Designing a minibinder against a DUF86 domain-containing protein

An arginine, with its long arm and positively charged tip, projects from a mostly helical site on the target, a DUF86 domain-containing protein from Neisseriaceae. Facing it is a minibinder of 94 residues. All structures and binding outcomes here are computed predictions, and none has been measured in an experiment.

Target sequence: MKIDRRQDYLSHIRKAAQNAIDFNQGLLLSDFLADERTQQATVMSLLIVGEAAAKLVNDYPEFTEANAHIPWHSMRGMRNRIAHGYFDIDWTVVWQTVQTALPDLLDKLVDVRGLK

Starting binder sequence: NINKSKGEKILLEMLKALKELIEKVSEELKELSNSSSKESSEKSDKYDELAWDIWLLSSAAKHRLKNKNYDEEQVKQYEKILIKMIEKFEEIKQ

Folding the sequences together gives this model.
Amino acid sequence: MKIDRRQDYLSHIRKAAQNAIDFNQGLLLSDFLADERTQQATVMSLLIVGEAAAKLVNDYPEFTEANAHIPWHSMRGMRNRIAHGYFDIDWTVVWQTVQTALPDLLDKLVDVRGLK
Amino acid sequence: NINKSKGEKILLEMLKALKELIEKVSEELKELSNSSSKESSEKSDKYDELAWDIWLLSSAAKHRLKNKNYDEEQVKQYEKILIKMIEKFEEIKQ
Repeated sequence: MKIDRRQDYLSHIRKAAQNAIDFNQGLLLSDFLADERTQQATVMSLLIVGEAAAKLVNDYPEFTEANAHIPWHSMRGMRNRIAHGYFDIDWTVVWQTVQTALPDLLDKLVDVRGLK
Repeated sequence: NINKSKGEKILLEMLKALKELIEKVSEELKELSNSSSKESSEKSDKYDELAWDIWLLSSAAKHRLKNKNYDEEQVKQYEKILIKMIEKFEEIKQ
């Protein structure tokens, strides 16, 4: 019987998304753009979010199809772009992801179907 | 009769279009995964960037809807961005 990793991957997404939000709490964009340590911590969190989403898409396609309201492919695309172009990272895009996309993601992750 | 603001209507139509666009991008990425060519890898990178941008615009549009922020000029800026995303999708596919 195969070990079900869906809860584990979802837990990684929730934790990493919340971490990225917390790391940036109280910062302005100008603060973030000047703070390399926070930038690196934030990017690591986004990579975790995207990797876990990629695992869910690859290993549990019926689950991700049943939860199409969650942006699985966008999270994977984000991970791939960061991993392939880290010299060209647009830090404003990273900031915007933390400020709007991650809170929306966490709200959507409350309503997940198909877990046992 | 409840009349929606013009900005609200535009944002709702944009969310529908963005959902359709990410579905198309996802299909193209799935097809490209069957190839290891340099061209397929370059297209995949462009599609991955577009997928991230789609998420950002979708999230921003939802945020405006939630907060009832329907300023028509700002919503028109979103429409311009969406049009450019659709054009970029067609350019990548070629």

At the start, the binder meets the target mainly through its second helix, with E49 and W52 against that arginine, R81. Each round tests one or more substitutions on the working design, meaning the best binder so far.

1. Q: What does N3S do, in the loop at the binder's N-terminus? A: It is predicted to be tolerated, with no real change in binding. Neither asparagine nor the smaller serine keeps in contact with the target from here. The working design retains N3.

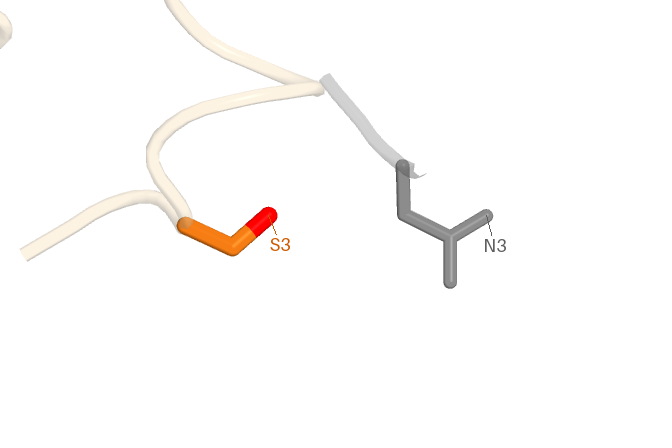
N3S, with the old side chain in gray and the new one in orange; target residues, blue in close-ups, are too distant to appear here. Here and below, any dashes link polar atoms that lie close in one sampled model; some don't hold up in repeat predictions, and the text doesn't count them.

2. Q: What happens with S26L + A60M + Q94N, in the binder's first helix, second helix and C-terminal loop, respectively? A: The modelled interface improves, and all three enter the working design. Binder L26 rests against target H73 as serine did, but offers more nonpolar surface. Where A60 only grazed target T100, the longer methionine lies against both Q96 and T100. Position 94 has no lasting contact before or after.

Elsewhere, target R81 gains a hydrogen bond from the backbone of binder E49 and a salt bridge with binder D53. Binder W55 gains a hydrogen bond to target D104 but leaves M78, and binder D48 lets go of target G77 and N80. Fuller packing at 26 or 60 plausibly helps, though no single substitution can be credited.

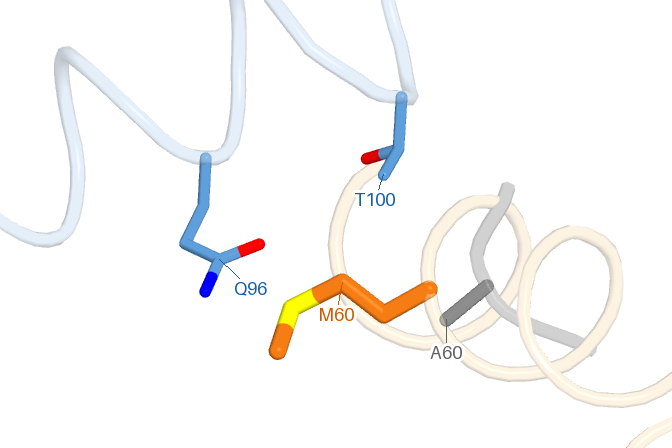
A60M, shown with target Q96 and T100.

3. Q: How does W55I fare, in the binder's second helix? A: It is predicted to be severely damaging, so W55 stays. Tryptophan spans target P71, S74, M75, A101 and L105 and donates a hydrogen bond to D104, whereas isoleucine reaches only S74. The binder shifts on the target, and its L26, E49 backbone and W52 lose their contacts with target H73, R81 and V93, respectively. Being hydrophobic is apparently not enough here, as a short, branched side chain cannot cover the same surface as the broad indole ring.

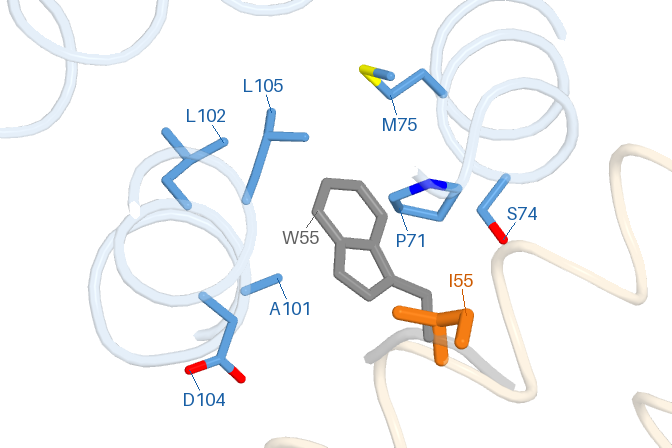
W55I, shown with target P71, S74, M75, A101, L102, D104 and L105.

4. Q: What follows from I86Q, in the binder's third helix? A: Predicted binding stays about the same. A polar side chain replaces a nonpolar one, but neither engages the target. The substitution is not carried forward.

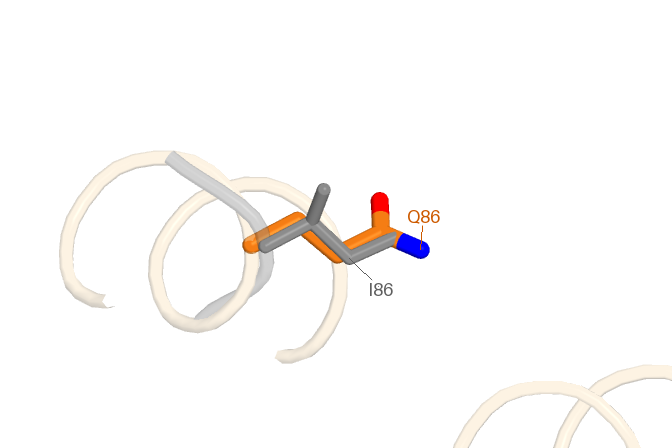
I86Q, with no target residue near enough to be drawn.

5. Q: What is the effect of E49A, in the binder's second helix? A: It is expected to reduce affinity, and the working design keeps E49. Glutamate lies along target R81 and hydrogen-bonds to it through the binder backbone, while alanine only brushes G77 and R81. Binder D48 now touches target G77, but binder W55 loses its hydrogen bond to target D104. Since alanine has the same backbone atoms, the larger side chain probably helps hold the arginine in place.

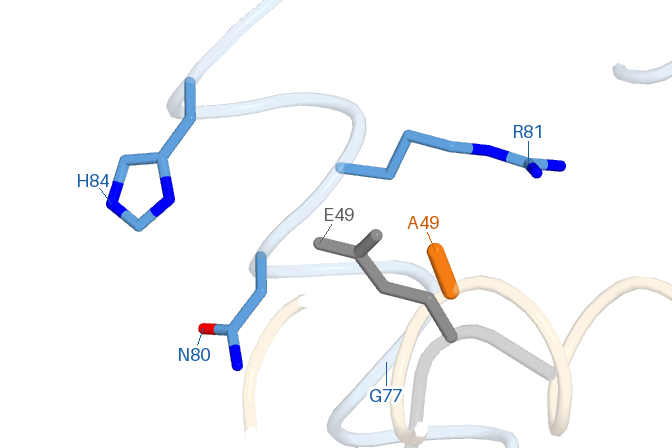
E49A, shown with target G77, N80, R81 and H84.

6. Q: What does H63F do, farther along the binder's second helix? A: The modelled interface neither improves nor deteriorates. Both rings rest on target T100, which suggests that this contact does not depend on histidine's polar nitrogens. H63 remains.

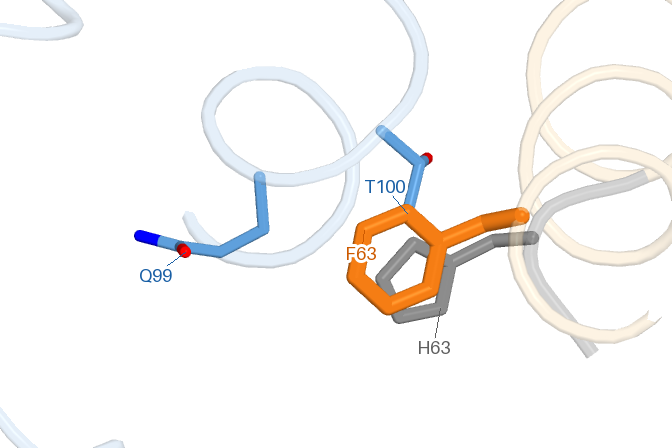
H63F, shown with target Q99 and T100.

7. Q: How does the binder respond to D48H, in its second helix? A: The substitution is predicted to be neutral and is not kept. Aspartate forms a salt bridge with target R76. Histidine gives that up, instead leaning on target H73 and R76 and hydrogen-bonding to H73. The two arrangements seem to be worth about the same.

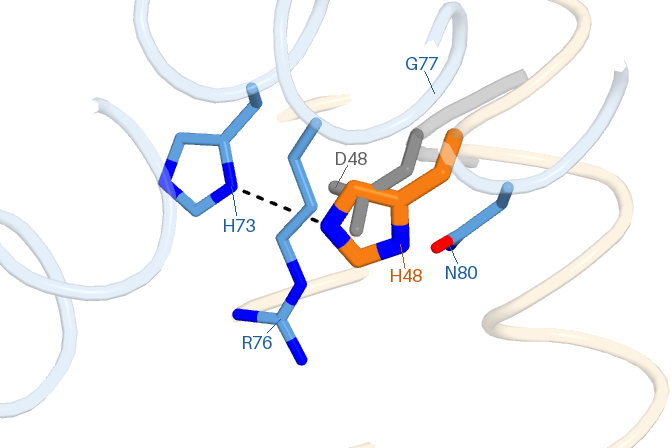
D48H, shown with target H73, R76, G77 and N80.

8. Q: What comes of L29Q, in the binder's first helix? A: Expected affinity is essentially unchanged. Glutamine sits against target H73 as leucine does, and binder D48 picks up a hydrogen bond to the same histidine. A polar side chain can evidently maintain this contact, but the added bond brings no net benefit, and L29 stays in the working design.

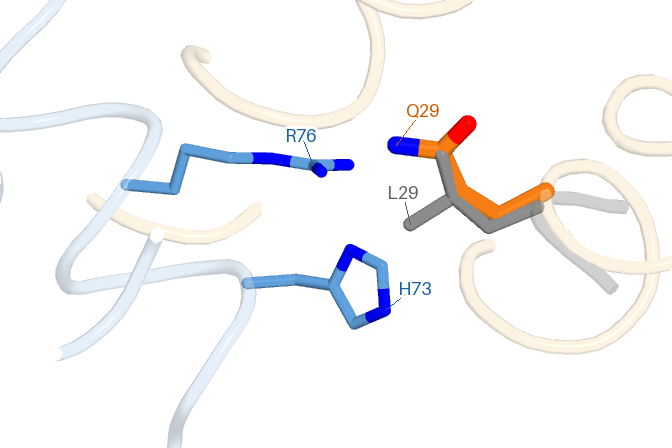
L29Q, shown with target H73 and R76.

9. Q: What happens with W55E, in the binder's second helix? A: It is predicted to impair binding greatly, and W55 is retained. Glutamate still touches target P71 and S74 and forms a salt bridge with K108, but loses M75, A101, L105 and the hydrogen bond to D104. Binder D48 and S59 gain hydrogen bonds to target H73 and T100, respectively. Meanwhile, binder K62 loses its salt bridge with target D104, and binder E49 its backbone bond to target R81. Taken with W55I, this suggests that the patch needs a large, flat ring, for which new polar contacts are a poor replacement.

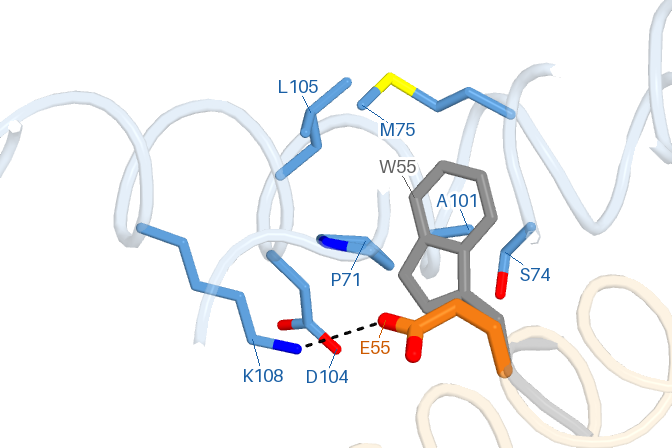
W55E, shown with target P71, S74, M75, A101, D104, L105 and K108.

10. Q: How does M60Q fare, in the binder's second helix? A: It is predicted to be tolerated, without any gain. Methionine's packing against target Q96 and T100 gives way to a hydrogen bond with Q96. The side chains are similar in length, and the polar contact appears to offset the lost packing. The working design keeps M60.

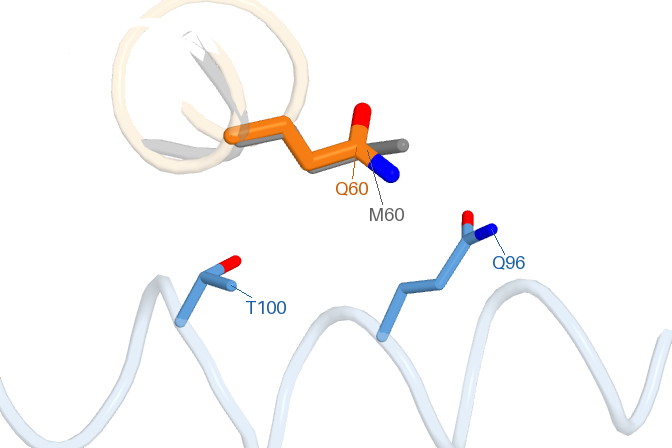
M60Q, shown with target Q96 and T100.

11. Q: What does E49D do, in the binder's second helix? A: Predicted binding holds level, so E49 stays. The shorter aspartate preserves the binder's backbone hydrogen bond to target R81 and trades packing on that arginine for a salt bridge. Binder W55 loses its hydrogen bond to target D104, just as with E49A. That loss is tolerated here, so alanine's setback more likely came from its weaker contact with R81.

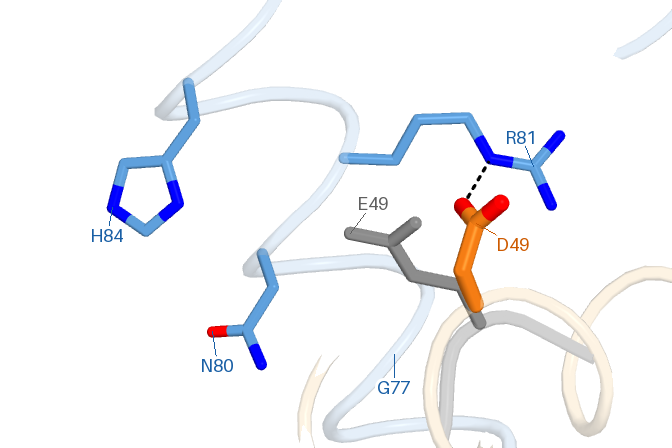
E49D, shown with target G77, N80, R81 and H84.

12. Q: What is the effect of L29I, in the binder's first helix? A: It is expected to enhance affinity, and I29 joins the working design. Both isomers lie against target H73. Isoleucine branches closer to the backbone and may fit a little differently, but the contacts do not explain the gain.

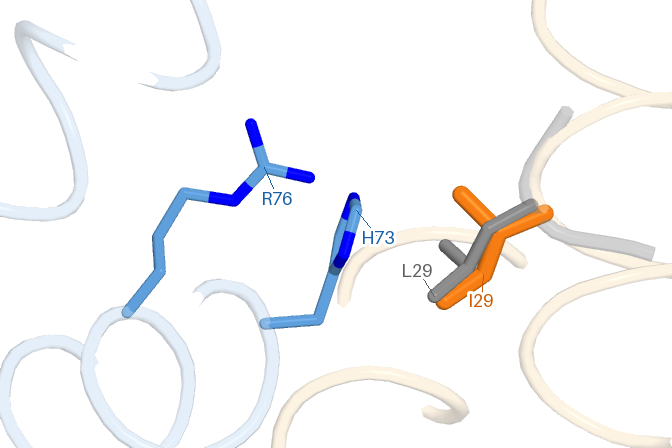
L29I, shown with target H73 and R76.

13. Q: What follows from E49Q + S59R + M60G, all in the binder's second helix? A: The modelled interface deteriorates, and none of the three is kept. Binder Q49 retains the packing and backbone bond with target R81, adding a further hydrogen bond to it and contact with G77. Binder R59 touches target T100 and A101 as serine did, and also bonds to the T100 backbone and lies against D104 in a salt bridge. Binder G60 loses methionine's contacts with target Q96 and T100.

Elsewhere, binder D45 gains a hydrogen bond to target N80, binder L56 leaves target Q96, and binder K62 is no longer near the like charge of target K108. Lost packing and glycine's tendency to loosen a helix may outweigh the new bonds, but the effects of the three substitutions cannot be separated.

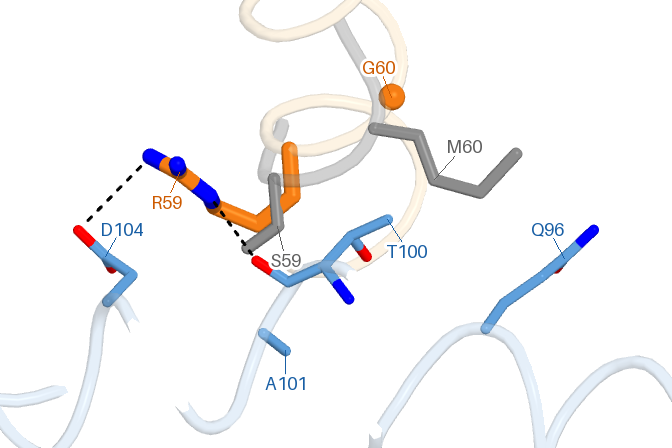
S59R + M60G, shown with target Q96, T100, A101 and D104.

14. Q: How does the binder respond to H63K, in its second helix? A: Binding is predicted to remain much the same. Lysine keeps the contact with target T100 and reaches the backbone of Q99 with a hydrogen bond. Since histidine, phenylalanine and lysine fare alike, this position seems permissive. H63 is retained.

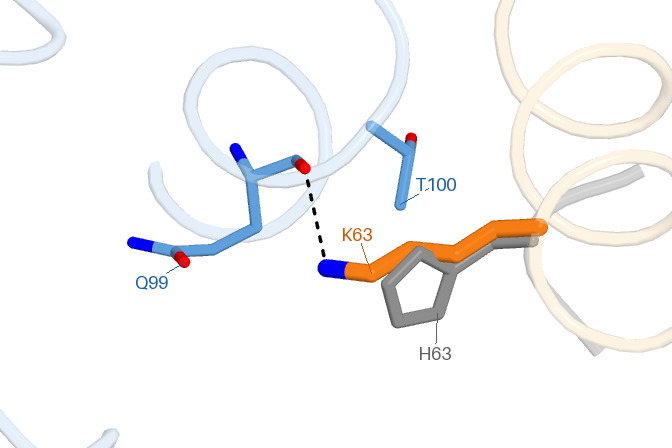
H63K, shown with target Q99 and T100.

15. Q: What comes of W52Y, in the binder's second helix? A: It is predicted to be advantageous and enters the working design. Like tryptophan, tyrosine nestles against target S74, G77, M78, R81 and V93 and hydrogen-bonds to T97. The difference appears nearby, where binder E49 gains contact with target N80 and a salt bridge with R81. The smaller ring may leave room for glutamate and arginine to pair up.

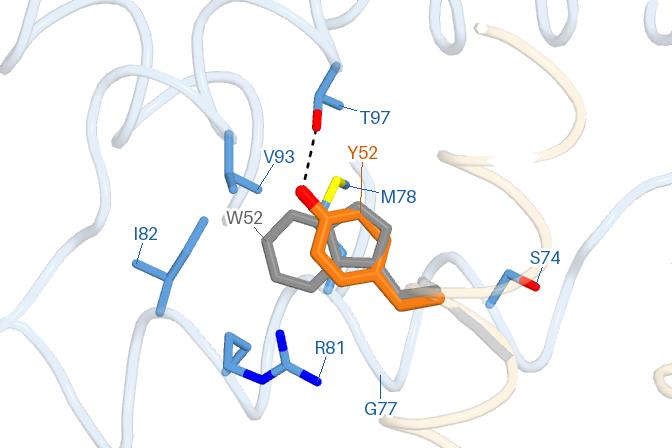
W52Y, shown with target S74, G77, M78, R81, I82, V93 and T97.

16. Q: What does E39K do, early in the binder's second helix? A: It is predicted to be tolerated, leaving binding about where it was. The charge is reversed, but neither side chain has a stable partner on the target. E39 stays.

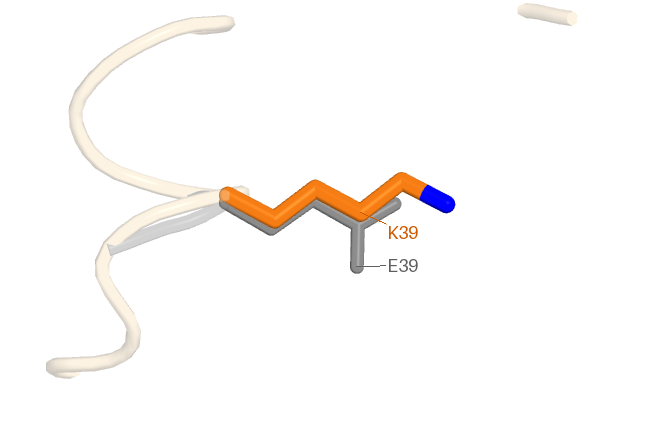
E39K, with no target residue near enough to be drawn.

The best design overall carries S26L + L29I + W52Y + A60M + Q94N. It is predicted to bind far better than the starting binder, and its interface is modelled with confidence.

Final binder sequence: NINKSKGEKILLEMLKALKELIEKVLEEIKELSNSSSKESSEKSDKYDELAYDIWLLSSMAKHRLKNKNYDEEQVKQYEKILIKMIEKFEEIKN

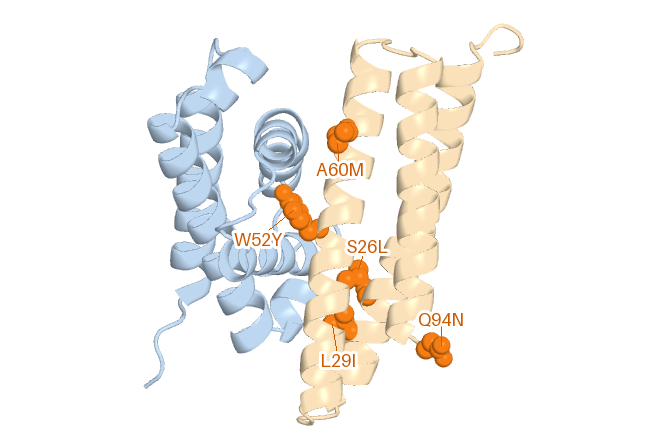
The whole final complex, with the target in pale blue, the binder in pale orange and the side chains that differ from the start as orange spheres.

Q: What does this target want from a binder? A: The predictions favor a helix bearing two aromatic side chains about a turn apart. At binder position 55 they favor tryptophan, spread across target P71, S74, M75, A101 and L105. At 52 they prefer tyrosine to tryptophan, set against target M78 and V93 and bonded to T97. Beside these, target R81 is met by binder D53 and by position 49, where glutamate and aspartate fare alike when 52 is tryptophan.

Around this core, the favored design places binder L26 and I29 against target H73, and a long side chain at 60 against target Q96, with methionine or glutamine serving about equally. Binder positions 48 and 63 accept the alternatives tried, and single substitutions away from the interface make little predicted difference. The predictions argue against a smaller aliphatic or acidic residue at 55, alanine at 49, and the combination E49Q + S59R + M60G. They also caution against giving up broad packing in exchange for extra hydrogen bonds or salt bridges.